# Designing a minibinder against a DUF4926 domain-containing protein

The target is a DUF4926 domain-containing protein from unclassified Nitrospirota.

Target sequence: MSSVKVNDLDLNSPESIRVNLEKFPGERVTLSLIGGGELQGVVNKVGATTLYITELTGKEFFDAIVRLDHISAITVKMRNK

Starting binder sequence: SIPLEDMDFKDEIGKIFEKEMMKIIEEFEKIAKEKNLEVIMKVETVIDKNGKKYSYLLIKLEEKEQ

Co-folded model of the target and the binder:
């Protein structure tokens, strides 16, 4: 039921990352980090330079606060139902 | 996780994140006090192939131990 396909977004700039994140509050996304790690969770609040993401997969109920300039890609996955 | 009474840790988090996102941490602290919960924070660091470090903050509320 998502309107955004997996791996459809090309987020090569911090401004593009912020603008695209602002389109998906409440959506579950996977963030690729510049250092090679990944975070998966629900977009909650997007600031000028930071992102608050909740309901993280595999992080024992932690939420995260992430710098936008550390994000290299964003994937929005379709729900399987 | 690092206890909230460690003011050096909180100052270091402030250097990493903007003031508006520090308000999220303050909101967690307010809720924790109101509901008698504990705020748990943890910094995770990703190191790229050049050795450059990229950190993000993990945060949650937990019930206090009895």
């Amino acid at each position: 039921m998502s309107s955004v396909k997996v791996n459809d977004l090309d987020l090569n700039s911090p401004e593009s990352i912020r603008v695209n994140l602002e389109k998906f509050p409440g959506e579950r996304v996977t963030l690729s980090l510049i250092g090679g790690g990944e975070l998966q969770g629900v977009v909650n609040k997007v600031g000028a330079t930071t992102l608050y993401i909740t309901e993280l997969t595999g992080k024992e109920f932690f939420d995260a606060i992430v710098r936008l300039d550390h994000i290299s890609a964003i994937t929005v996955k379709m729900r399987n139902k | 996780s690092i206890p909230l009474e460690d003011m050096d840790f909180k100052d270091e988090i402030g250097k990493i994140f903007e003031k508006e996102m520090m308000k999220i941490i303050e909101e967690f602290e307010k809720i924790a006090k109101e509901k008698n919960l504990e705020v748990i924070m943890k910094v995770e660091t990703v190191i790229d192939k050049n050795g450059k470090k990229y950190s993000y903050l993990l945060i949650k509320l937990e019930e206090k131990e009895q």

All structures and changes in binding described here are computed predictions, not measurements.

## Round 1: S1G+Y54F

Binder Ser1, in a loop, has no lasting target contact, while Tyr54, on the second strand, rests against target Ile34 and His70. What does S1G+Y54F do?

Predicted affinity is essentially unchanged, so the starting design remains the current lead. Gly1 stays clear of the target, and Phe54 keeps both partners and adds Gly35. The tyrosine hydroxyl appears dispensable.

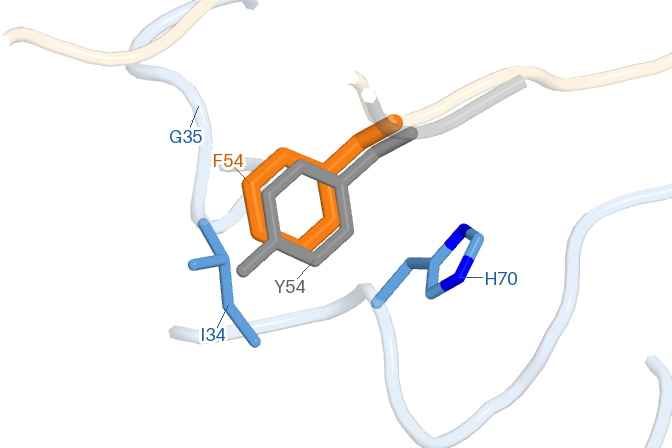
Y54F beside target Ile34, Gly35 and His70, with the old side chain gray, the new one orange and target residues blue. In every panel, a dashed line is a polar contact in that particular model; the text goes by what most predictions agree on, which may be fewer bonds.

## Round 2: E20D

Glu20, on the binder's helix, hydrogen-bonds to the backbone of target Ala48. How does the shorter acid of E20D compare?

The predicted effect is neutral, and the lead stands. Asp20 keeps that bond and adds others to target Thr49 and Thr50, but binder Phe17 loses its packing with Thr50, Ile65 and Val66. The changes may cancel.

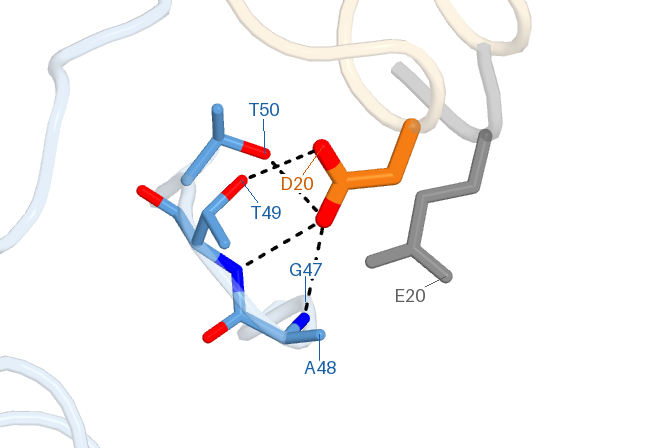
E20D with target Gly47, Ala48, Thr49 and Thr50.

## Round 3: K60H

Lys60, on the binder's second strand, hydrogen-bonds to the backbone of target Glu60 and lies against Phe61 and Phe62. What follows from K60H?

Predicted affinity decreases, and the variant cannot be placed reliably on the target. Histidine, shorter and mostly uncharged, probably cannot match the way lysine lays its carbon chain along aromatic rings while reaching a backbone oxygen.

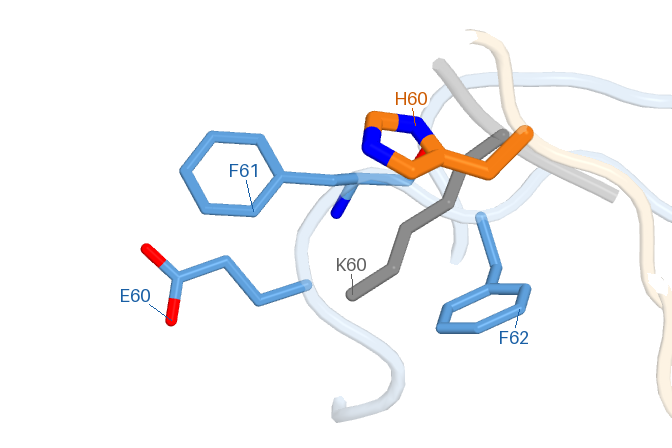
K60H with target Glu60, Phe61 and Phe62.

## Round 4: E18D+E20K+I59F

On the binder's helix, Glu18 hydrogen-bonds to target Thr49, and Glu20 to the Ala48 backbone. Binder Ile59, on the second strand, pairs its backbone with target Asp63 and packs against it. How does E18D+E20K+I59F fare?

It is disfavored by the calculation and yields no dependable binding geometry. A shortened acid, a reversed charge or a bulky ring at the strand pairing could each be responsible.

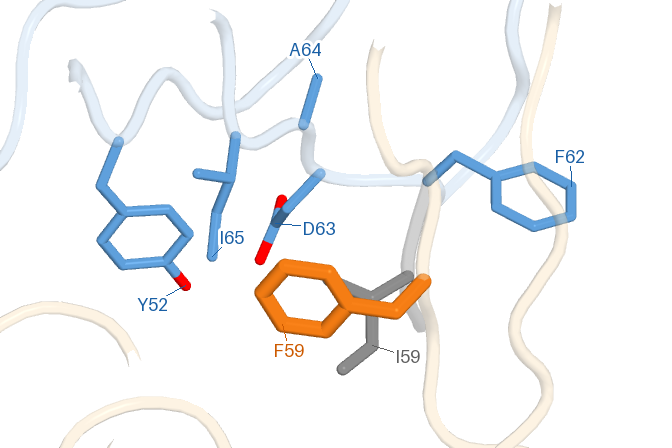
I59F with target Tyr52, Phe62, Asp63, Ala64 and Ile65.

## Round 5: V46L+I59Y

Val46, on the binder's first strand, touches target Gly35, and Ile59 sits against target Asp63. What comes of enlarging both in V46L+I59Y?

The result is a predicted loss, with the bound arrangement uncertain. Both mutations remove a β-branched residue, a type well suited to strands, but their effects cannot be separated.

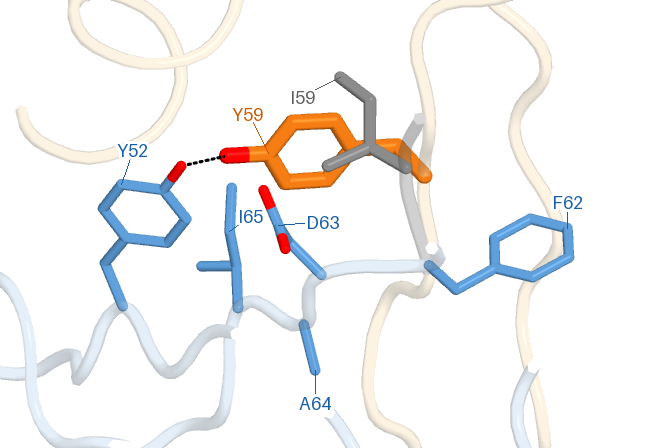
I59Y with target Tyr52, Phe62, Asp63, Ala64 and Ile65.

## Round 6: I59K

Binder Ile59 packs against target Asp63 as their backbones pair. What happens when I59K puts a positive charge beside this acid?

Predicted affinity decreases sharply, and no convincing complex emerges. A nearby opposite charge does not guarantee a useful salt bridge. Isoleucine's particular hydrophobic shape probably supports the paired strand, which would also fit the results with aromatic replacements.

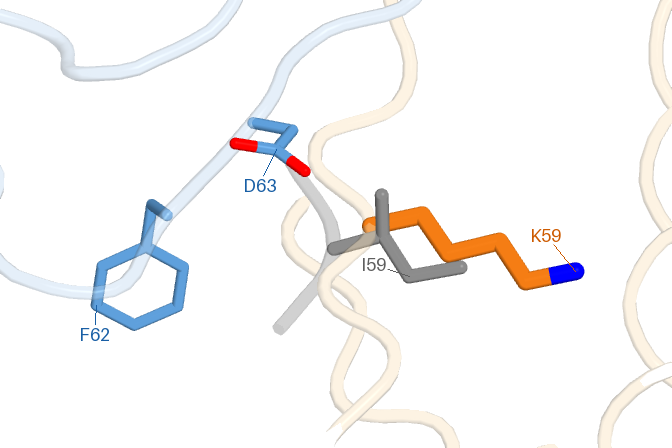
I59K with target Phe62 and Asp63.

## Round 7: I24T

Ile24, on the binder's helix, contacts target Tyr52 and Ile65. How does the smaller, more polar side chain of I24T perform?

The calculation finds little difference, and the starting design stays ahead by default. Thr24 keeps Ile65 but lets go of Tyr52. Elsewhere, binder Tyr54 gains target Gly35 and binder Phe17 loses target Val66. Reaching Tyr52 from position 24 seems optional.

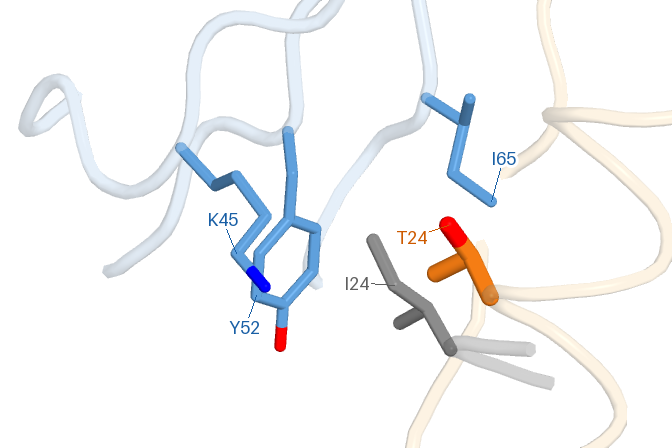
I24T with target Lys45, Tyr52 and Ile65.

## Round 8: E18M+E20K+L58V

Binder Glu18 and Glu20 hydrogen-bond to target Thr49 and Ala48, respectively, while Leu58, on the second strand, packs against target Phe62 and Ala64. What is the effect of E18M+E20K+L58V?

The predicted effect is strongly negative, and the binder's placement is unreliable. Removing both acids while shortening a hydrophobic side chain may weaken two regions at once, though no single mutation can be blamed.

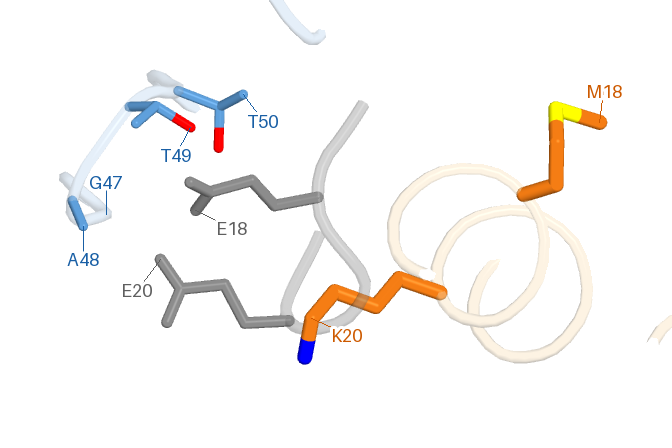
E18M+E20K, laid onto the earlier design's pose, with target Gly47, Ala48, Thr49 and Thr50.

## Round 9: I59V+K60W

Binder Ile59 pairs with target Asp63, and its neighbor Lys60 contacts target Glu60, Phe61 and Phe62. Where does I59V+K60W rank?

It is inferior by the score, with no trustworthy model of its contacts. Valine retains β-branching but offers less surface, and tryptophan lacks lysine's flexible, charged tip. Either could account for the result.

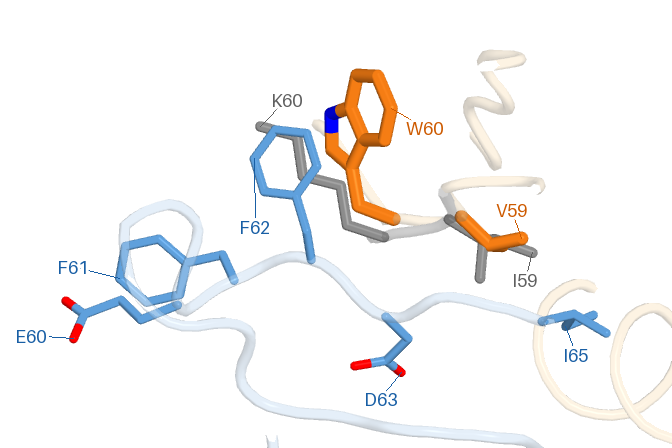
I59V+K60W with target Glu60, Phe61, Phe62, Asp63 and Ile65.

## Round 10: M21Q+D48Y

Met21, on the binder's helix, lies against target Thr50 and Ile65. Asp48, on its first strand, only grazes target Ile34 and Gly35. What does M21Q+D48Y bring?

It brings a predicted loss and an unresolved binding mode. A polar amide may suit Ile65 less well than methionine does, or the added tyrosine may crowd the target loop.

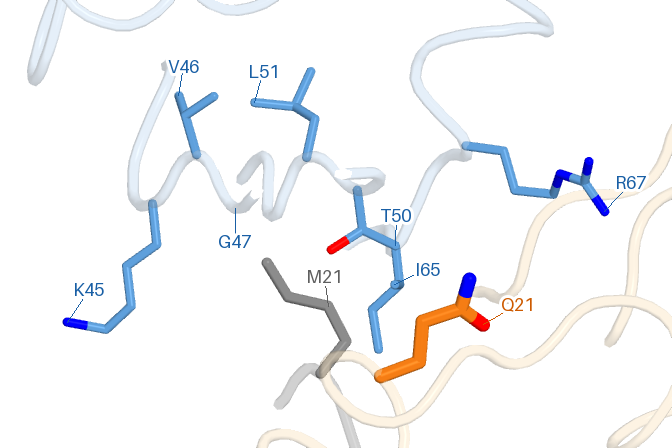
M21Q with target Lys45, Val46, Gly47, Thr50, Leu51, Ile65 and Arg67.

## Round 11: S55P+E62Q

On the binder's second strand, Ser55 just brushes target His70, and Glu62 has no persistent target partner. How does S55P+E62Q compare?

Predicted affinity increases, and this variant becomes the current lead. Neither new residue adds a contact. Elsewhere, binder Glu20, Tyr54 and Ile59 gain packing with target Ala48, Gly35 and Ile65, respectively, while binder Phe17 loses Thr50 and Val66. Proline may restrain the strand, or removing a negative charge may help, but the contacts do not settle the cause.

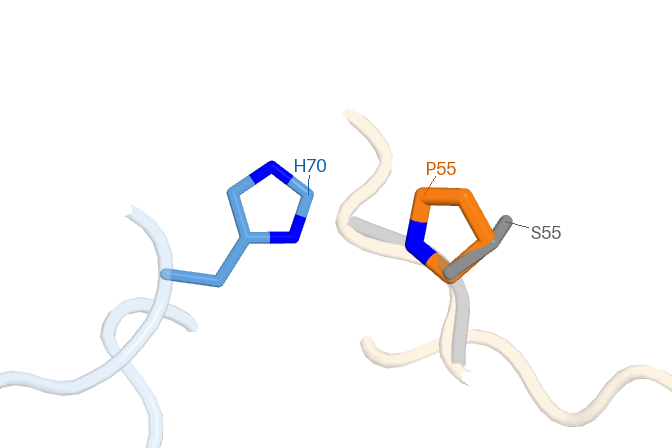
S55P with target His70.

## Round 12: Y54F

In the current lead, binder Tyr54 touches target Ile34, Gly35 and His70. What does Y54F do by itself?

There is no appreciable predicted change, and tyrosine is retained. Phe54 holds on to Ile34 and His70 but loses Gly35. As in round 1, the hydroxyl seems to contribute little.

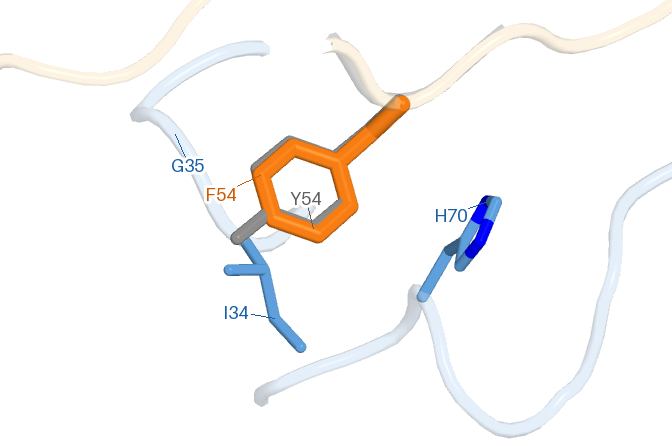
Y54F with target Ile34, Gly35 and His70.

## Round 13: F28Y+P55Q+L58H

Phe28, on the binder's helix, packs against target Tyr52. Binder Pro55 skims target His70, and Leu58 contacts target Phe62 and Ala64. How does F28Y+P55Q+L58H fare?

The calculation strongly disfavors it and offers no reliable bound structure. A polar ring at position 58 may fit poorly on a hydrophobic patch, but losing the proline or adding a hydroxyl at position 28 could also matter.

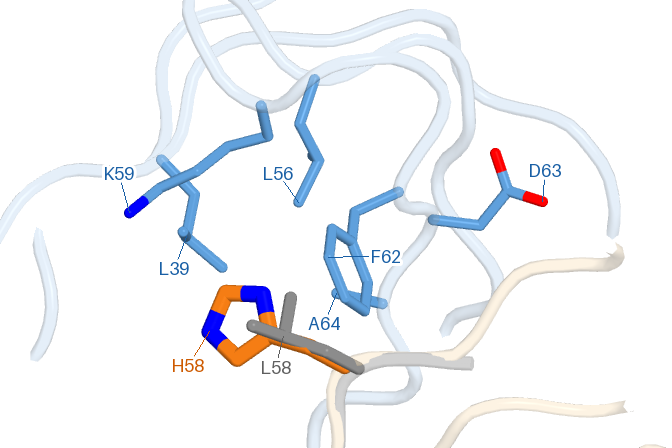
L58H with target Leu39, Leu56, Lys59, Phe62, Asp63 and Ala64.

## Round 14: F28H

Binder Phe28 meets target Tyr52 through packing alone. What changes with F28H?

The predicted gain is large, and this design takes over as the current lead. His28 still packs against Tyr52 and now hydrogen-bonds to it. A compact ring with polar nitrogens likely suits a partner that offers both an aromatic face and a hydroxyl.

Farther along the helix, binder Ile16 and Phe17 come against target Thr49, with Phe17 also forming a backbone hydrogen bond to it. Ile16 gives up its bond to target Arg67, and binder Tyr54 loses target Gly35. This wider adjustment may contribute too.

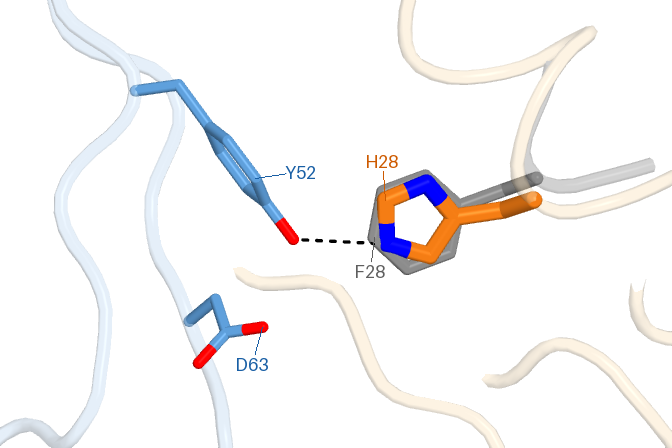
F28H with target Tyr52 and Asp63.

## Round 15: Y54L

Binder Tyr54 now rests on target Ile34 and His70. What happens when Y54L replaces its ring with an aliphatic side chain?

The variant is far inferior by the score. Leu54 touches the same partners, yet binder Ile16 and Phe17 lose their hold on target Thr49. Since phenylalanine is tolerated here, a flat aromatic ring is probably what matters, perhaps by helping seat the whole binder.

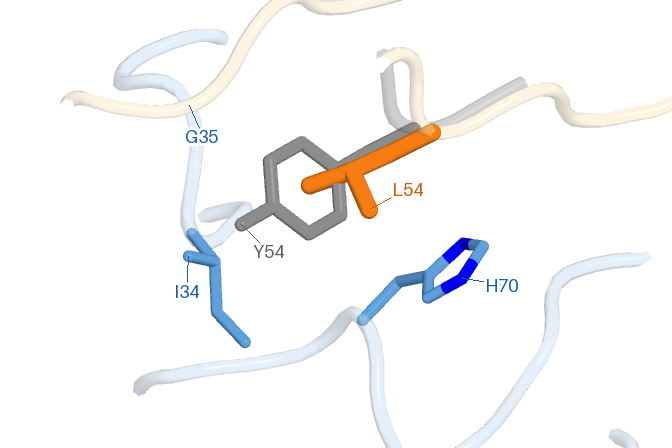
Y54L with target Ile34, Gly35 and His70.

## Round 16: M21I+I24M+L58Q

Binder Met21 contacts target Ile65, Ile24 contacts Tyr52 and Ile65, and Leu58 contacts Phe62 and Ala64. What results from M21I+I24M+L58Q?

A large predicted loss follows. Ile21 and Met24 keep their predecessors' partners, and Ile21 adds target Thr50. Gln58 retains Phe62 but trades Ala64 for target Lys59, while binder Tyr56 picks up Ala64. Binder Ile16 and Phe17 again part from target Thr49. Losing leucine's hydrophobic fit is a plausible cause, though position 58 is never changed alone.

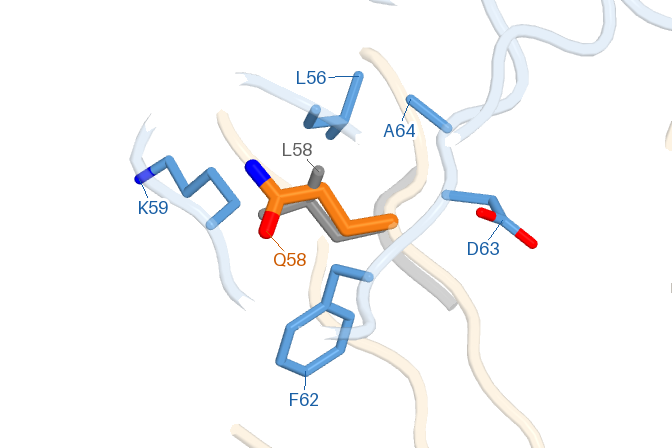
L58Q with target Leu56, Lys59, Phe62, Asp63 and Ala64.

## Round 17: I25V

Ile25, on the binder's helix, makes only glancing contact with target Ile65. What is the effect of removing one carbon with I25V?

The predicted effect is negative. Val25 has no lasting target contact, and binder Phe17 loses its backbone bond to target Thr49 and its packing with Ile65 and Val66. Ile25 may help position the helix, a role its own slight contact would not reveal.

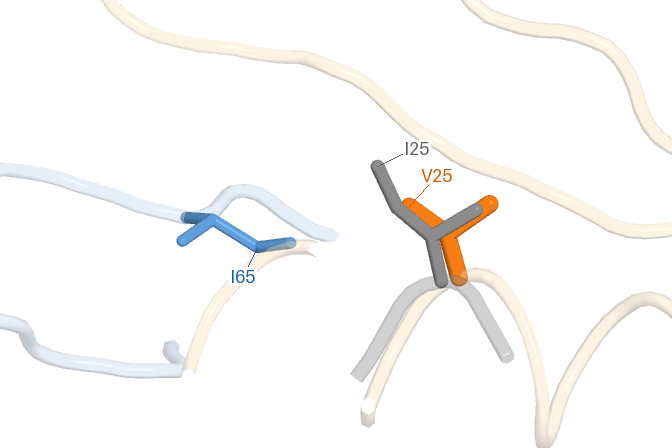
I25V with target Ile65.

## Round 18: I16K+K42R+V46T

Ile16, on the binder's helix, touches target Thr49. On the first strand, Lys42 lies against target Phe62, and Val46 against Gly35. How does I16K+K42R+V46T compare?

It is favored by the calculation and becomes the current lead. Lys16 and Arg42 keep the same partners. Thr46 packs against target Leu33 and Gly35 and hydrogen-bonds to the Gly35 backbone, adding a polar interaction while preserving valine's branched shape.

In a binder loop, Phe9 reaches target His70 and Asp11 forms a salt bridge with target Arg67, although it also approaches the like-charged Asp69. Binder Glu20 loses packing with target Gly47. The new bonds may explain the gain, but no mutation earns individual credit.

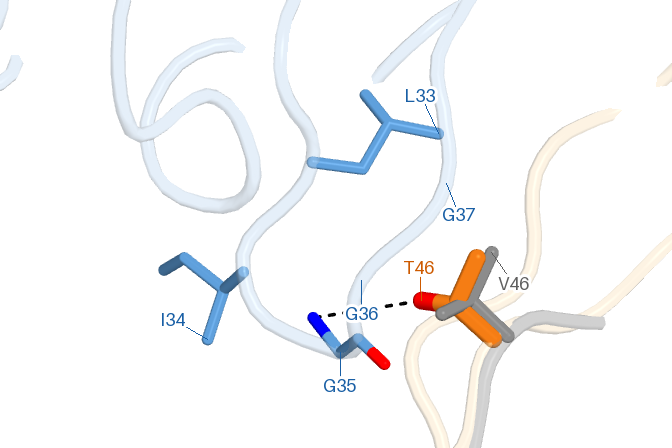
V46T with target Leu33, Ile34, Gly35, Gly36 and Gly37.

## The final design and what the target favors

The best design comes from round 18 and carries I16K+F28H+K42R+V46T+S55P+E62Q. It is far superior to the starting design by the score, and its interface is predicted with confidence.

Final binder sequence: SIPLEDMDFKDEIGKKFEKEMMKIIEEHEKIAKEKNLEVIMRVETTIDKNGKKYPYLLIKLQEKEQ

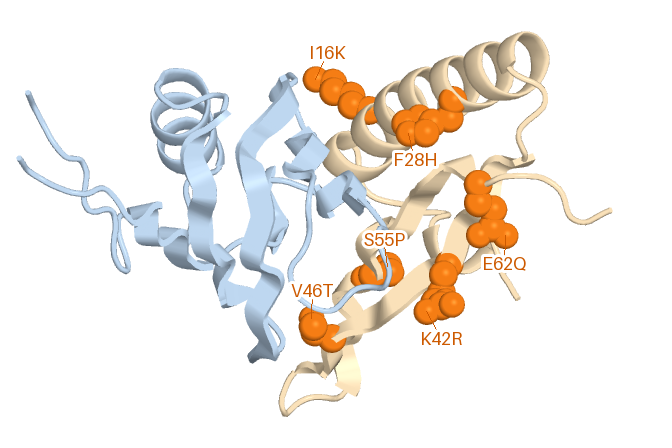
The whole final complex, with the target pale blue, the binder pale orange and side chains that differ from the start as orange spheres.

The predictions favor a binder strand that pairs with the target's, joining the backbones of binder Leu57 and Ile59 to target Ile65 and Asp63. Along it, they favor isoleucine at position 59, leucine at 58 against target Phe62 and Ala64, and lysine at 60 reaching the target Glu60 backbone. Position 54 calls for an aromatic ring against target Ile34 and His70. Binder Tyr56 covers target Leu33, Leu39 and Val66, and binder Glu44 forms a salt bridge with target Lys59, though neither is tested.

On the helix, binder Phe17, Met21 and Ile24 cover target Ile65, apparently supported by Ile25, and position 24 also tolerates threonine. Histidine at 28, bonding to target Tyr52, gives the clearest predicted gain from one mutation. Either acid at position 20 suits the target's Ala48–Thr50 stretch. Threonine at 46, proline at 55 and the other retained mutations are favored only as parts of combinations.

The calculations argue against lysine at binder position 59, histidine at 60, leucine at 54 and valine at 25. They also disfavor every other variant that replaces Leu58 or Ile59 or puts lysine at position 20, although accompanying mutations leave those causes less certain.